# Side-chain changes in a minibinder against a viral RNA polymerase protein

The target is a DNA-directed RNA polymerase protein from a viral metagenome, and the sequence used here may be just one domain.

Target sequence: MISSDFIQRDDVIESQKAPRITAPYFSKYEYTALIGIRAQQLADGGTPFVNIQEFNRDDPRFIWKVAERELLEQKLPFVLRRKLPDGSSEYWGVHELELAW

The starting design is a helical minibinder of 92 residues: SKADLLNFVLNLRAFVAAAGKKDSFFGHFVDLLVKIFENEDDSDAQDDKKIHKAAKDFEKQRKKRGLTNWDALSPIDQAIVGFAQFIIEKFN

Predicted structure:
């Protein structure tokens, strides 16, 4: 689940010291949802976190490419919540996750 | 899991409806994606194939209908087209 609530991650990470057990990689579904949420924000008039002058505004994927660039440049302040079977949760900064696929 | 993507598509459907575009060509594509993910009987591989086909069919019909003037599409319609192209690339 991708959370839109943003808190001071250093404070949260320190309080959540238990070792994380899930893999440090985006699933296909996590990545698509994250980039989709950001693309939606940009379509609604959100301010890009990266320089967009080099992008082709006529590209149908323009907003999506901007969102992917924001993730690559570690500009997205999202925290991913992974709910475990025991009811507990792991919290991952999106910059801590890599693409495997 | 598919739950994350379903949540996004549900939010996108709600946003489309709030913009008054529920019954548009673009809105129907989003509705189709929701229905594909809500089918609990399908495996992830079956869902991936259905989503990919839905995105390809959507793009084929969009071009056939002449909805290719990018500047005439609203920002949400542009985002939906980008999503379809993203699916075509990532869910082959």
């Amino acid at each position: 689940m991708i959370s839109s609530d943003f808190i001071q991650r250093d404070d949260v990470i320190e309080s959540q010291k238990a070792p994380r057990i899930t893999a440090p990689y985006f699933s296909k579904y996590e990545y698509t949802a994250l980039i989709g949420i950001r693309a939606q924000q940009l379509a609604d008039g959100g301010t890009p976190f990266v320089n967009i002058q080099e992008f082709n505004r006529d590209d149908p994927r323009f907003i999506w490419k901007v969102a992917e660039r924001e993730l690559l440049e570690q500009k997205l302040p999202f925290v991913l919540r992974r709910k475990l079977p025991d009811g507990s949760s792991e919290y991952w900064g999106v910059h801590e996750l890599e693409l495997a696929w | 899991s598919k739950a994350d993507l379903l949540n996004f598509v549900l939010n996108l459907r709600a946003f489309v409806a709030a913009a008054g575009k529920k019954d548009s060509f673009f809105g129907h594509f989003v509705d189709l994606l929701v229905k594909i993910f809500e089918n609990e009987d399908d495996s992830d591989a079956q869902d991936d194939k259905k989503i990919h086909k839905a995105a390809k069919d959507f793009e084929k019909q969009r071009k056939k209908r002449g909805l290719t003037n990018w500047d005439a599409l609203s920002p949400i319609d542009q985002a939906i087209v980008g999503f379809a192209q993203f699916i075509i690339e990532k869910f082959n």

The site on the target centres on a helical stretch from Lys28 to Asp44, together with the helical residues Ile63, Trp64 and Glu68. It also takes in Ser4, Asp5 and Phe6 near the N terminus, and the loop residues Ser27, Pro60, Arg61 and Trp101.

All structures and outcomes here are model predictions, not experimental measurements. Each mutant is made from, and compared with, the best design so far, called the template.

## 1. Phe8→Tyr

Binding-wise, the Phe8→Tyr mutant is predicted to be impaired. The mutation adds a hydroxyl to an aromatic ring in the binder's first helix. Neither the starting design nor this mutant can be placed reliably on the target, so contacts cannot explain the loss. One possibility is that position 8 prefers a wholly nonpolar ring. The starting design remains the template.

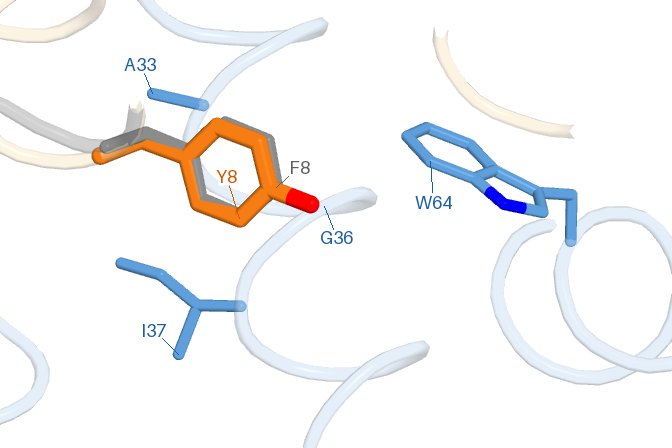
Phe8→Tyr, with the old side chain in gray, the new one in orange, and target Ala33, Gly36, Ile37 and Trp64 in blue. The close-ups each come from a single predicted structure, whose polar contacts are dashed; some don't hold up in repeat predictions, and the text doesn't count them.

## 2. Phe8→Gln/Phe15→Lys/Gly82→Trp

Following Phe8→Gln/Phe15→Lys/Gly82→Trp, predicted binding to the target is reduced. Two rings in binder helix 1 become flexible polar side chains, while the smallest residue becomes the largest in helix 4. Either lost hydrophobic surface or crowding could be responsible, but there is no dependable pose to consult. The template stays.

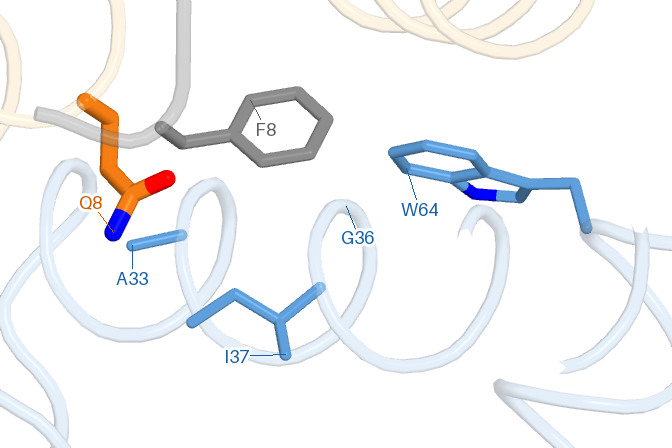
Phe8→Gln, shown with target Ala33, Gly36, Ile37 and Trp64.

## 3. Gln85→Glu/Phe86→Gln

Here Gln85→Glu/Phe86→Gln is examined. Modelled binding is diminished, and the pair is dropped. Binder helix 4 gains a negative charge and loses the aromatic ring next to it. This stretch may tolerate added polarity poorly, although the binder's placement is too uncertain to tie that to any contact.

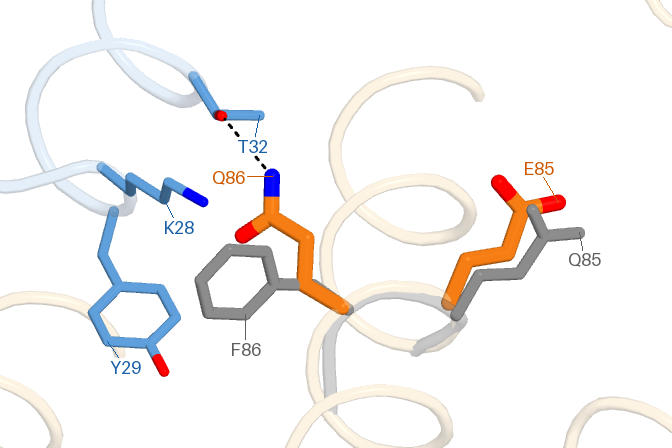
Gln85→Glu/Phe86→Gln with target Lys28, Tyr29 and Thr32, the old binder overlaid on the new pose.

## 4. Lys2→Val/Asp44→Lys/Lys90→Tyr

From what the model says, Lys2→Val/Asp44→Lys/Lys90→Tyr likely diminishes binding. The binder loses positive charges in helices 1 and 4, and a charge in helix 3 is reversed. With the mutations so scattered and the pose unresolved, none can be singled out, and none is kept.

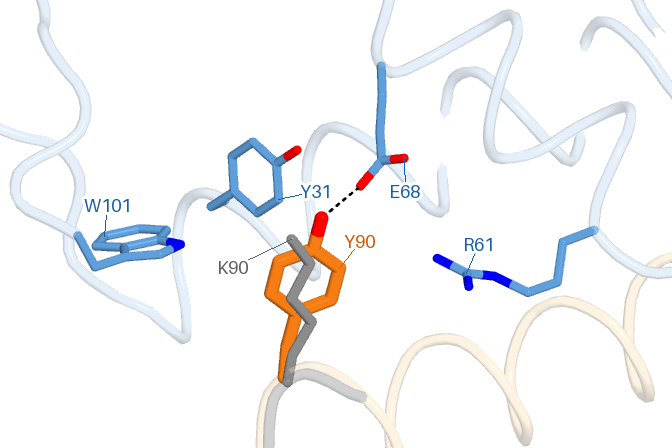
Lys90→Tyr, shown with target Tyr31, Arg61, Glu68 and Trp101.

## 5. Asp44→Leu/Gln78→Phe/Phe91→Tyr

The Asp44→Leu/Gln78→Phe/Phe91→Tyr mutant is impaired in computed binding. Two polar binder residues turn hydrophobic, and a ring near the C terminus gains a hydroxyl. No trustworthy contacts are available to explain the result. In general, extra hydrophobic surface helps only where it meets a matching surface. The template is unchanged.

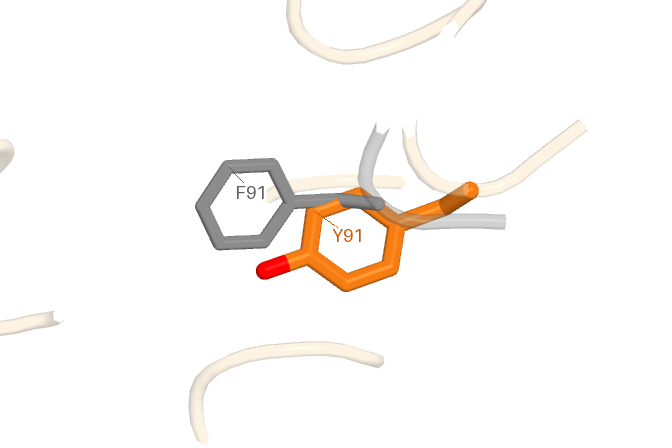
Phe91→Tyr, with the old binder overlaid on the new pose and no target residue near enough to draw.

## 6. Leu5→Val/Asp71→Tyr

Following Leu5→Val/Asp71→Tyr, predicted binding is essentially unaltered. A hydrophobic side chain in binder helix 1 shortens, and a loop acid becomes aromatic. The binder still has no settled position on the target, so the tie says little about what either residue could contribute. Neither mutation is carried forward.

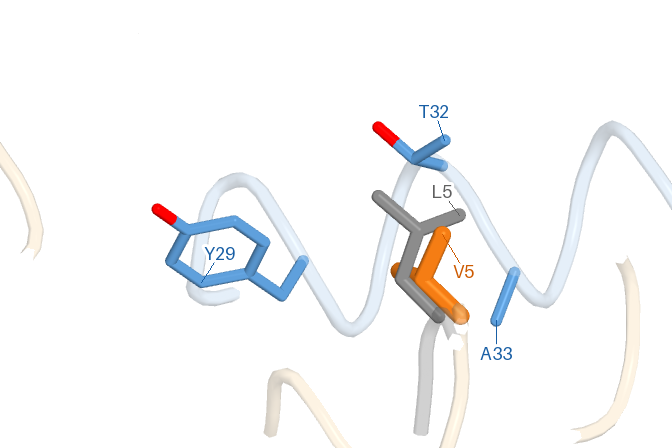
Leu5→Val, shown with target Tyr29, Thr32 and Ala33.

## 7. Ser1→Ala/Phe8→Ile

Here Ser1→Ala/Phe8→Ile is examined. Binding is expected to be diminished, so the template stays. The binder's first residue loses a hydroxyl, and position 8 trades its flat ring for a branched aliphatic group. If position 8 is responsible, hydrophobicity alone is not enough there, but no reliable pose supports that inference.

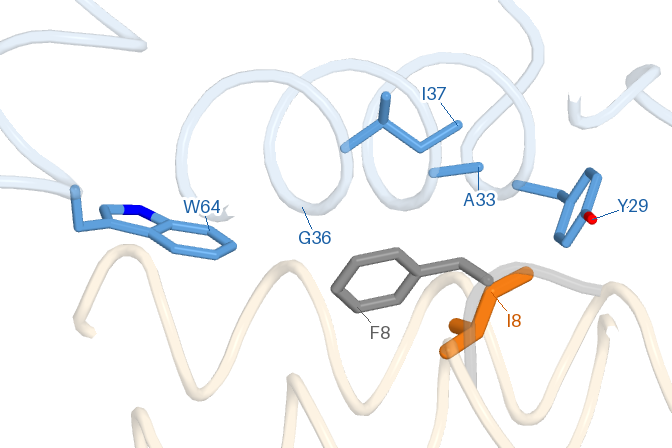
Phe8→Ile, shown with target Tyr29, Ala33, Gly36, Ile37 and Trp64.

## 8. Phe8→Ile/Phe83→Ser

According to the model, Phe8→Ile/Phe83→Ser likely weakens binding. Binder helices 1 and 4 each lose a ring, and the contacts remain uncertain. Tyrosine, glutamine and isoleucine at position 8 have all appeared in poorer mutants, which suggests a preference for phenylalanine, though only tyrosine is tested alone. The template keeps both rings.

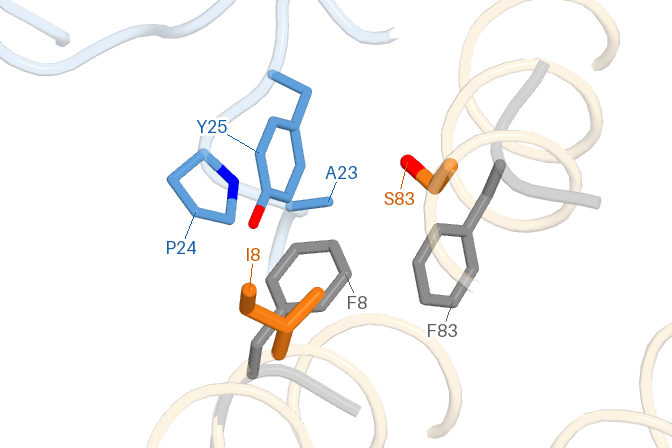
Phe8→Ile/Phe83→Ser with target Ala23, Pro24 and Tyr25, the old binder overlaid on the new pose.

## 9. Asn7→Leu/Ala79→Ser/Val81→Ile

Binding-wise, the Asn7→Leu/Ala79→Ser/Val81→Ile mutant is modelled as impaired, and it is set aside. Binder helix 1 loses an amide, while helix 4 gains a hydroxyl and a little bulk. Serine supports a helix less well than alanine, which might contribute, but without a credible pose the cause stays open.

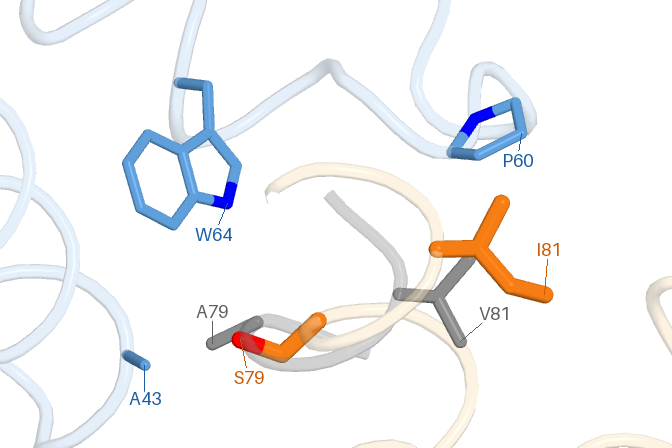
Ala79→Ser/Val81→Ile, shown with target Ala43, Pro60 and Trp64.

## 10. Ala79→Ser/Phe91→Ala

Following Ala79→Ser/Phe91→Ala, computed binding is reduced. Both mutations make binder helix 4 less hydrophobic, a plausible cause that the uncertain pose cannot confirm. Serine at position 79 again comes with another change, so its own effect is unknown. The starting design is still the template.

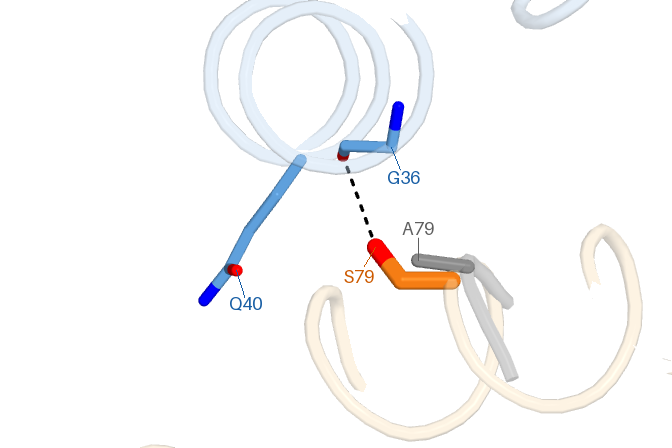
Ala79→Ser with target Gly36 and Gln40, the old binder overlaid on the new pose.

## 11. Ala79→Phe

Here Ala79→Phe is examined. Predicted binding is greatly enhanced by it. With alanine at this helix 4 position the binder has no well-defined placement, whereas the new phenylalanine rests against target Ala39, Gln40, Ala43 and Trp64.

The two target alanines have short side chains that leave room for a ring, and the tryptophan offers a broad nonpolar face. Phenylalanine probably fills a space that a methyl or hydroxymethyl group cannot, anchoring the binder. Because the mutation is made alone, the gain belongs to it. This mutant becomes the template.

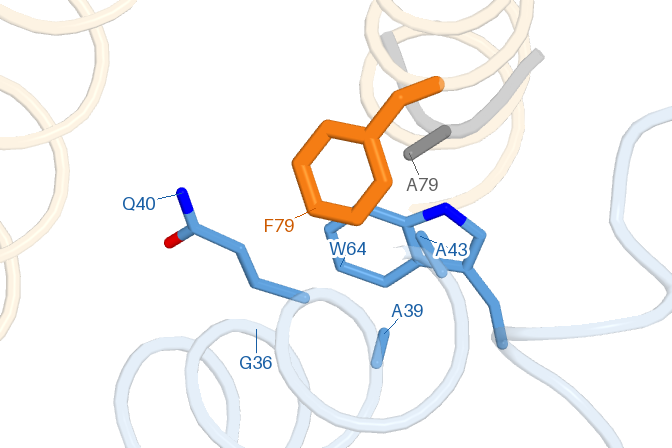
Ala79→Phe, shown with target Gly36, Ala39, Gln40, Ala43 and Trp64.

## 12. Phe83→Tyr

From what the model says, Phe83→Tyr likely diminishes binding severely. Both rings lie against target Trp64, a helical turn from binder Phe79, so that contact alone does not explain the drop.

Elsewhere, binder Phe8 loses its packing with target Ala33, as does binder Phe37 with target Tyr29. Binder Lys90 meets target Tyr31, and binder Glu89 approaches the similarly charged target Glu68. A hydroxyl is costly to bury without a hydrogen-bond partner, and accommodating it may shift the whole binder. The template retains Phe83.

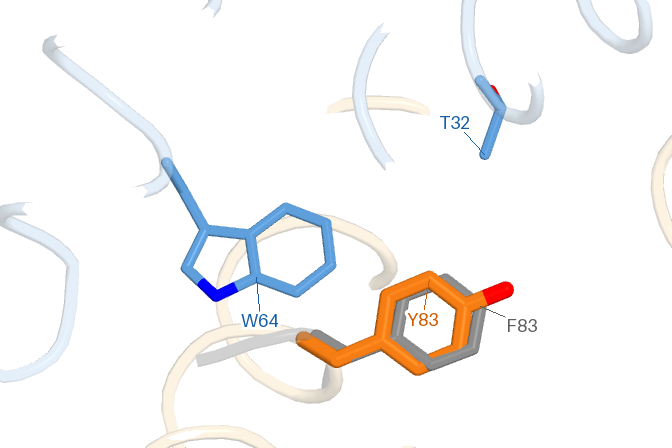
Phe83→Tyr, shown with target Thr32 and Trp64.

## 13. Phe15→Arg/Phe37→Leu

The Phe15→Arg/Phe37→Leu mutant is improved in predicted binding. In binder helix 1, Phe15 only grazes target Gln40, whereas arginine lies against that glutamine and forms a salt bridge with target Asp44. In helix 2, the smaller Leu37 keeps just a trace of the packing that Phe37 makes with target Tyr29.

A long, positive side chain suits this polar, acidic end of the target helix, so arginine is the likelier source of the gain, though it is not tested alone. Both mutations enter the template.

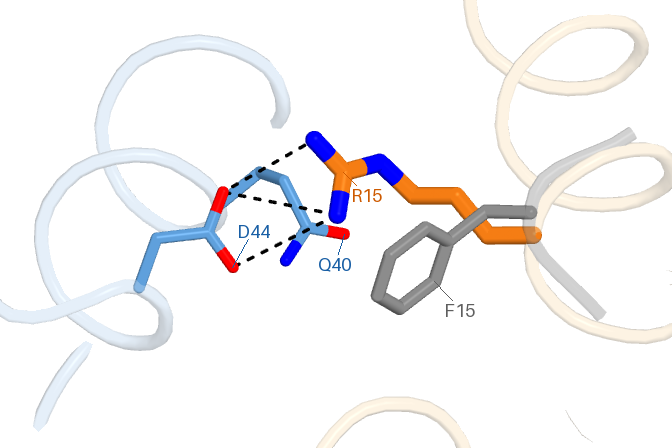
Phe15→Arg, shown with target Gln40 and Asp44.

## 14. Asp4→Pro/Trp70→Phe/Lys90→Val

Following Asp4→Pro/Trp70→Phe/Lys90→Val, modelled binding is enhanced. Binder Asp4 hydrogen-bonds to target Ser4 but sits near the negative charge of target Glu30. Proline, often tolerated in a helix's first turn, gives up those bonds, removes the like-charge pairing and fits against target Asp5 and Glu30. Binder Asn7 now hydrogen-bonds to target Ser4 and Asp5.

In the binder loop, Phe70 meets target Pro60 as tryptophan does. In helix 4, Val90 forfeits the lysine's salt bridge with target Glu68, but keeps contact with target Tyr31 and Trp101 and adds Lys28. Binder Phe8 and Gln85 lose their packing with target Trp64 and Pro60, respectively. Reduced repulsion and new contacts may outweigh these losses, but the credit cannot be divided. All three mutations join the template.

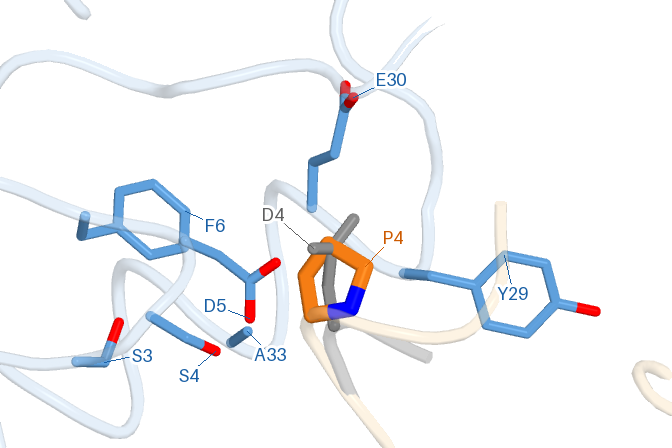
Asp4→Pro, shown with target residues including Ser4, Asp5, Phe6 and Glu30.

## 15. Asn7→Leu/Asp44→Val

Here Asn7→Leu/Asp44→Val is examined. Computed binding is largely unaffected. Binder position 7 exchanges its hydrogen bonds to target Ser4 and Asp5 for glancing contact. In helix 3, binder position 44 loses a backbone hydrogen bond to target Tyr29 and now only brushes it. These bonds may be worth little because water can replace them. The template stays as it is.

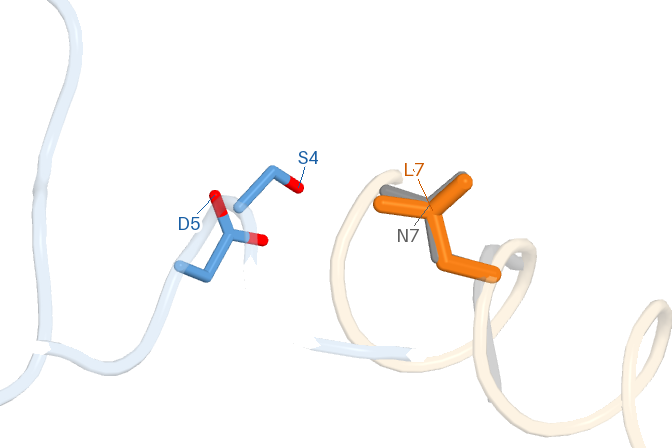
Asn7→Leu, shown with target Ser4 and Asp5.

## 16. Asp47→Gly/Asp48→Ser

The model indicates that Asp47→Gly/Asp48→Ser likely causes a large loss of binding. In the template's helix 3, Asp48 hydrogen-bonds to target Tyr29 and Asp47 lightly touches it. Neither replacement maintains a target contact.

The effects spread: binder Pro4 loses its packing with target Asp5 and Glu30, and binder Leu5 with target Thr32. New contacts from binder Glu40, Ile87 and Val90 to target Tyr29, Thr32 and Lys28, respectively, do not compensate. The lost hydrogen bond may help orient the binder, or glycine may loosen the helix. Both aspartates are retained.

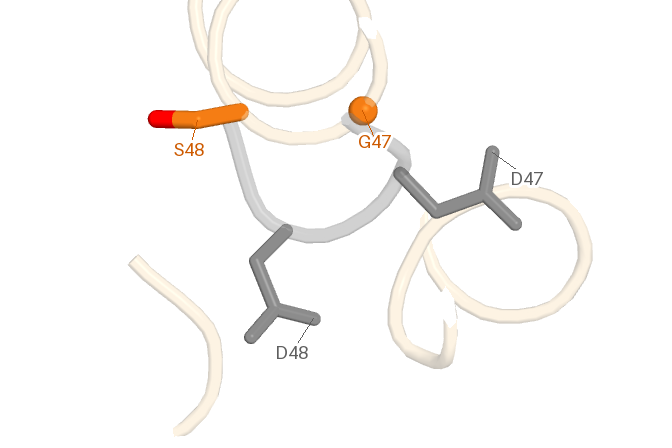
Asp47→Gly/Asp48→Ser, with the old binder overlaid on the new pose and no target residue near enough to draw.

## 17. Ile51→Val

Binding-wise, the Ile51→Val mutant is predicted to be about unchanged. Isoleucine in binder helix 3 just reaches target Tyr29, and valine, one carbon smaller, has no persistent target contact. Such a marginal touch apparently contributes little. The template keeps isoleucine.

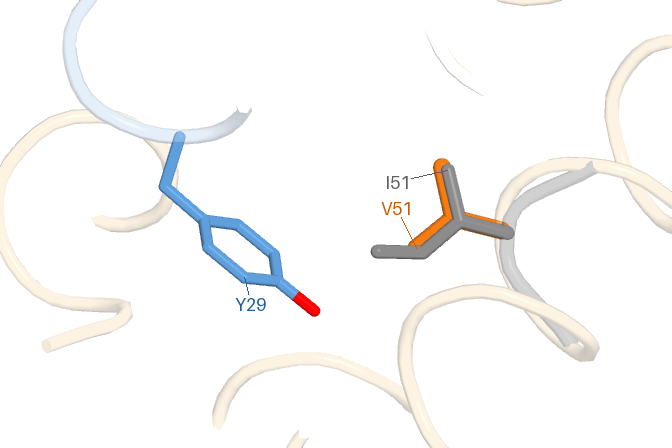
Ile51→Val, shown with target Tyr29.

## 18. Pro4→Lys/Asn7→Arg

Following Pro4→Lys/Asn7→Arg, expected binding is practically unaltered. Binder Lys4 keeps the proline's contacts with target Asp5 and Glu30, reaches target Phe6 and Leu80, and hydrogen-bonds to the backbone of target Arg81. Binder Arg7 replaces the hydrogen bonds to target Ser4 and Asp5 with a salt bridge to Asp5.

The cost of ordering and desolvating two long, charged side chains may cancel what these contacts offer. Neither mutation is adopted.

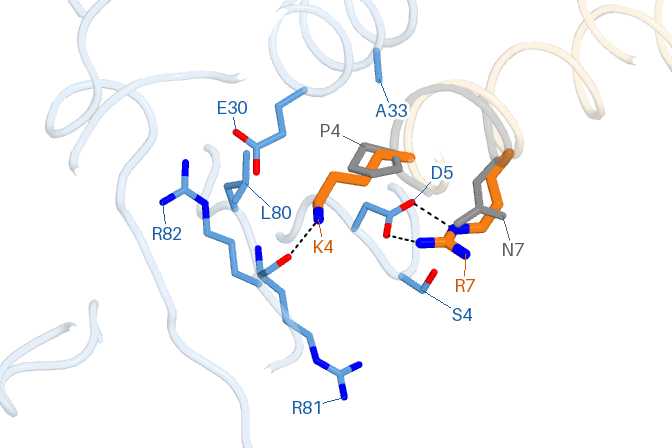
Pro4→Lys/Asn7→Arg, shown with target residues including Ser4, Asp5, Glu30, Leu80 and Arg81.

## The resulting design

The best design overall is mutant 14: SKAPLLNFVLNLRARVAAAGKKDSFFGHFVDLLVKILENEDDSDAQDDKKIHKAAKDFEKQRKKRGLTNFDALSPIDQFIVGFAQFIIEVFN

It differs from the start by Asp4→Pro/Phe15→Arg/Phe37→Leu/Trp70→Phe/Ala79→Phe/Lys90→Val. Its predicted binding is far better, and its interface is modelled with confidence.

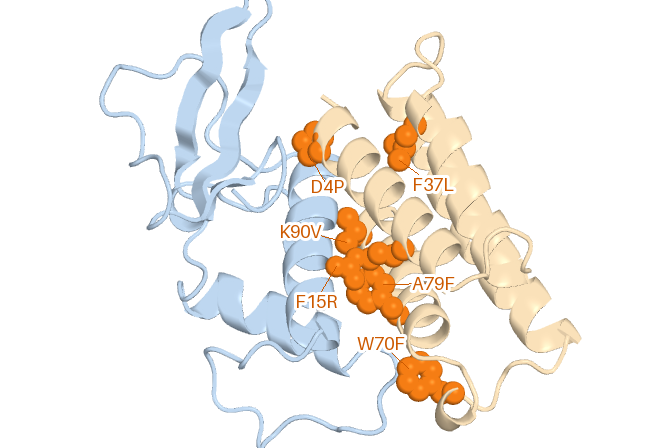
The whole final complex, with the target in pale blue, the binder in pale orange and the side chains that differ from the start as orange spheres.

## What this target wants from a binder

The predictions favor a hydrophobic, largely aromatic face on binder helix 4. The clearest case is Phe79, which in the final design sits against target Ala39, Gln40, Ile63 and Trp64. Binder Phe83 also meets that tryptophan, while Phe86 spans target Tyr31, Thr32, Ile35, Trp64 and Glu68. Binder Val90 and Phe91 extend the face to target Lys28, though the evidence for positions 86, 90 and 91 comes from combined mutations.

On binder helix 1, they favor phenylalanine at position 8, over target Ala33, Gly36 and Ile37, and probably arginine at 15, paired with target Asp44. Near target Glu30, proline and lysine serve about equally at binder position 4, where an acid may be less suitable. On helix 3, they favor keeping Asp47 and Asp48 beside target Tyr29. Binder positions 7, 44 and 51 appear more forgiving.

The changes to avoid, by these predictions, are adding a hydroxyl to binder Phe8 or Phe83, leaving a small residue at 79, and exchanging the aspartates at 47 and 48 for glycine and serine. Extra contacts at the polar edge of the site do not necessarily improve predicted binding.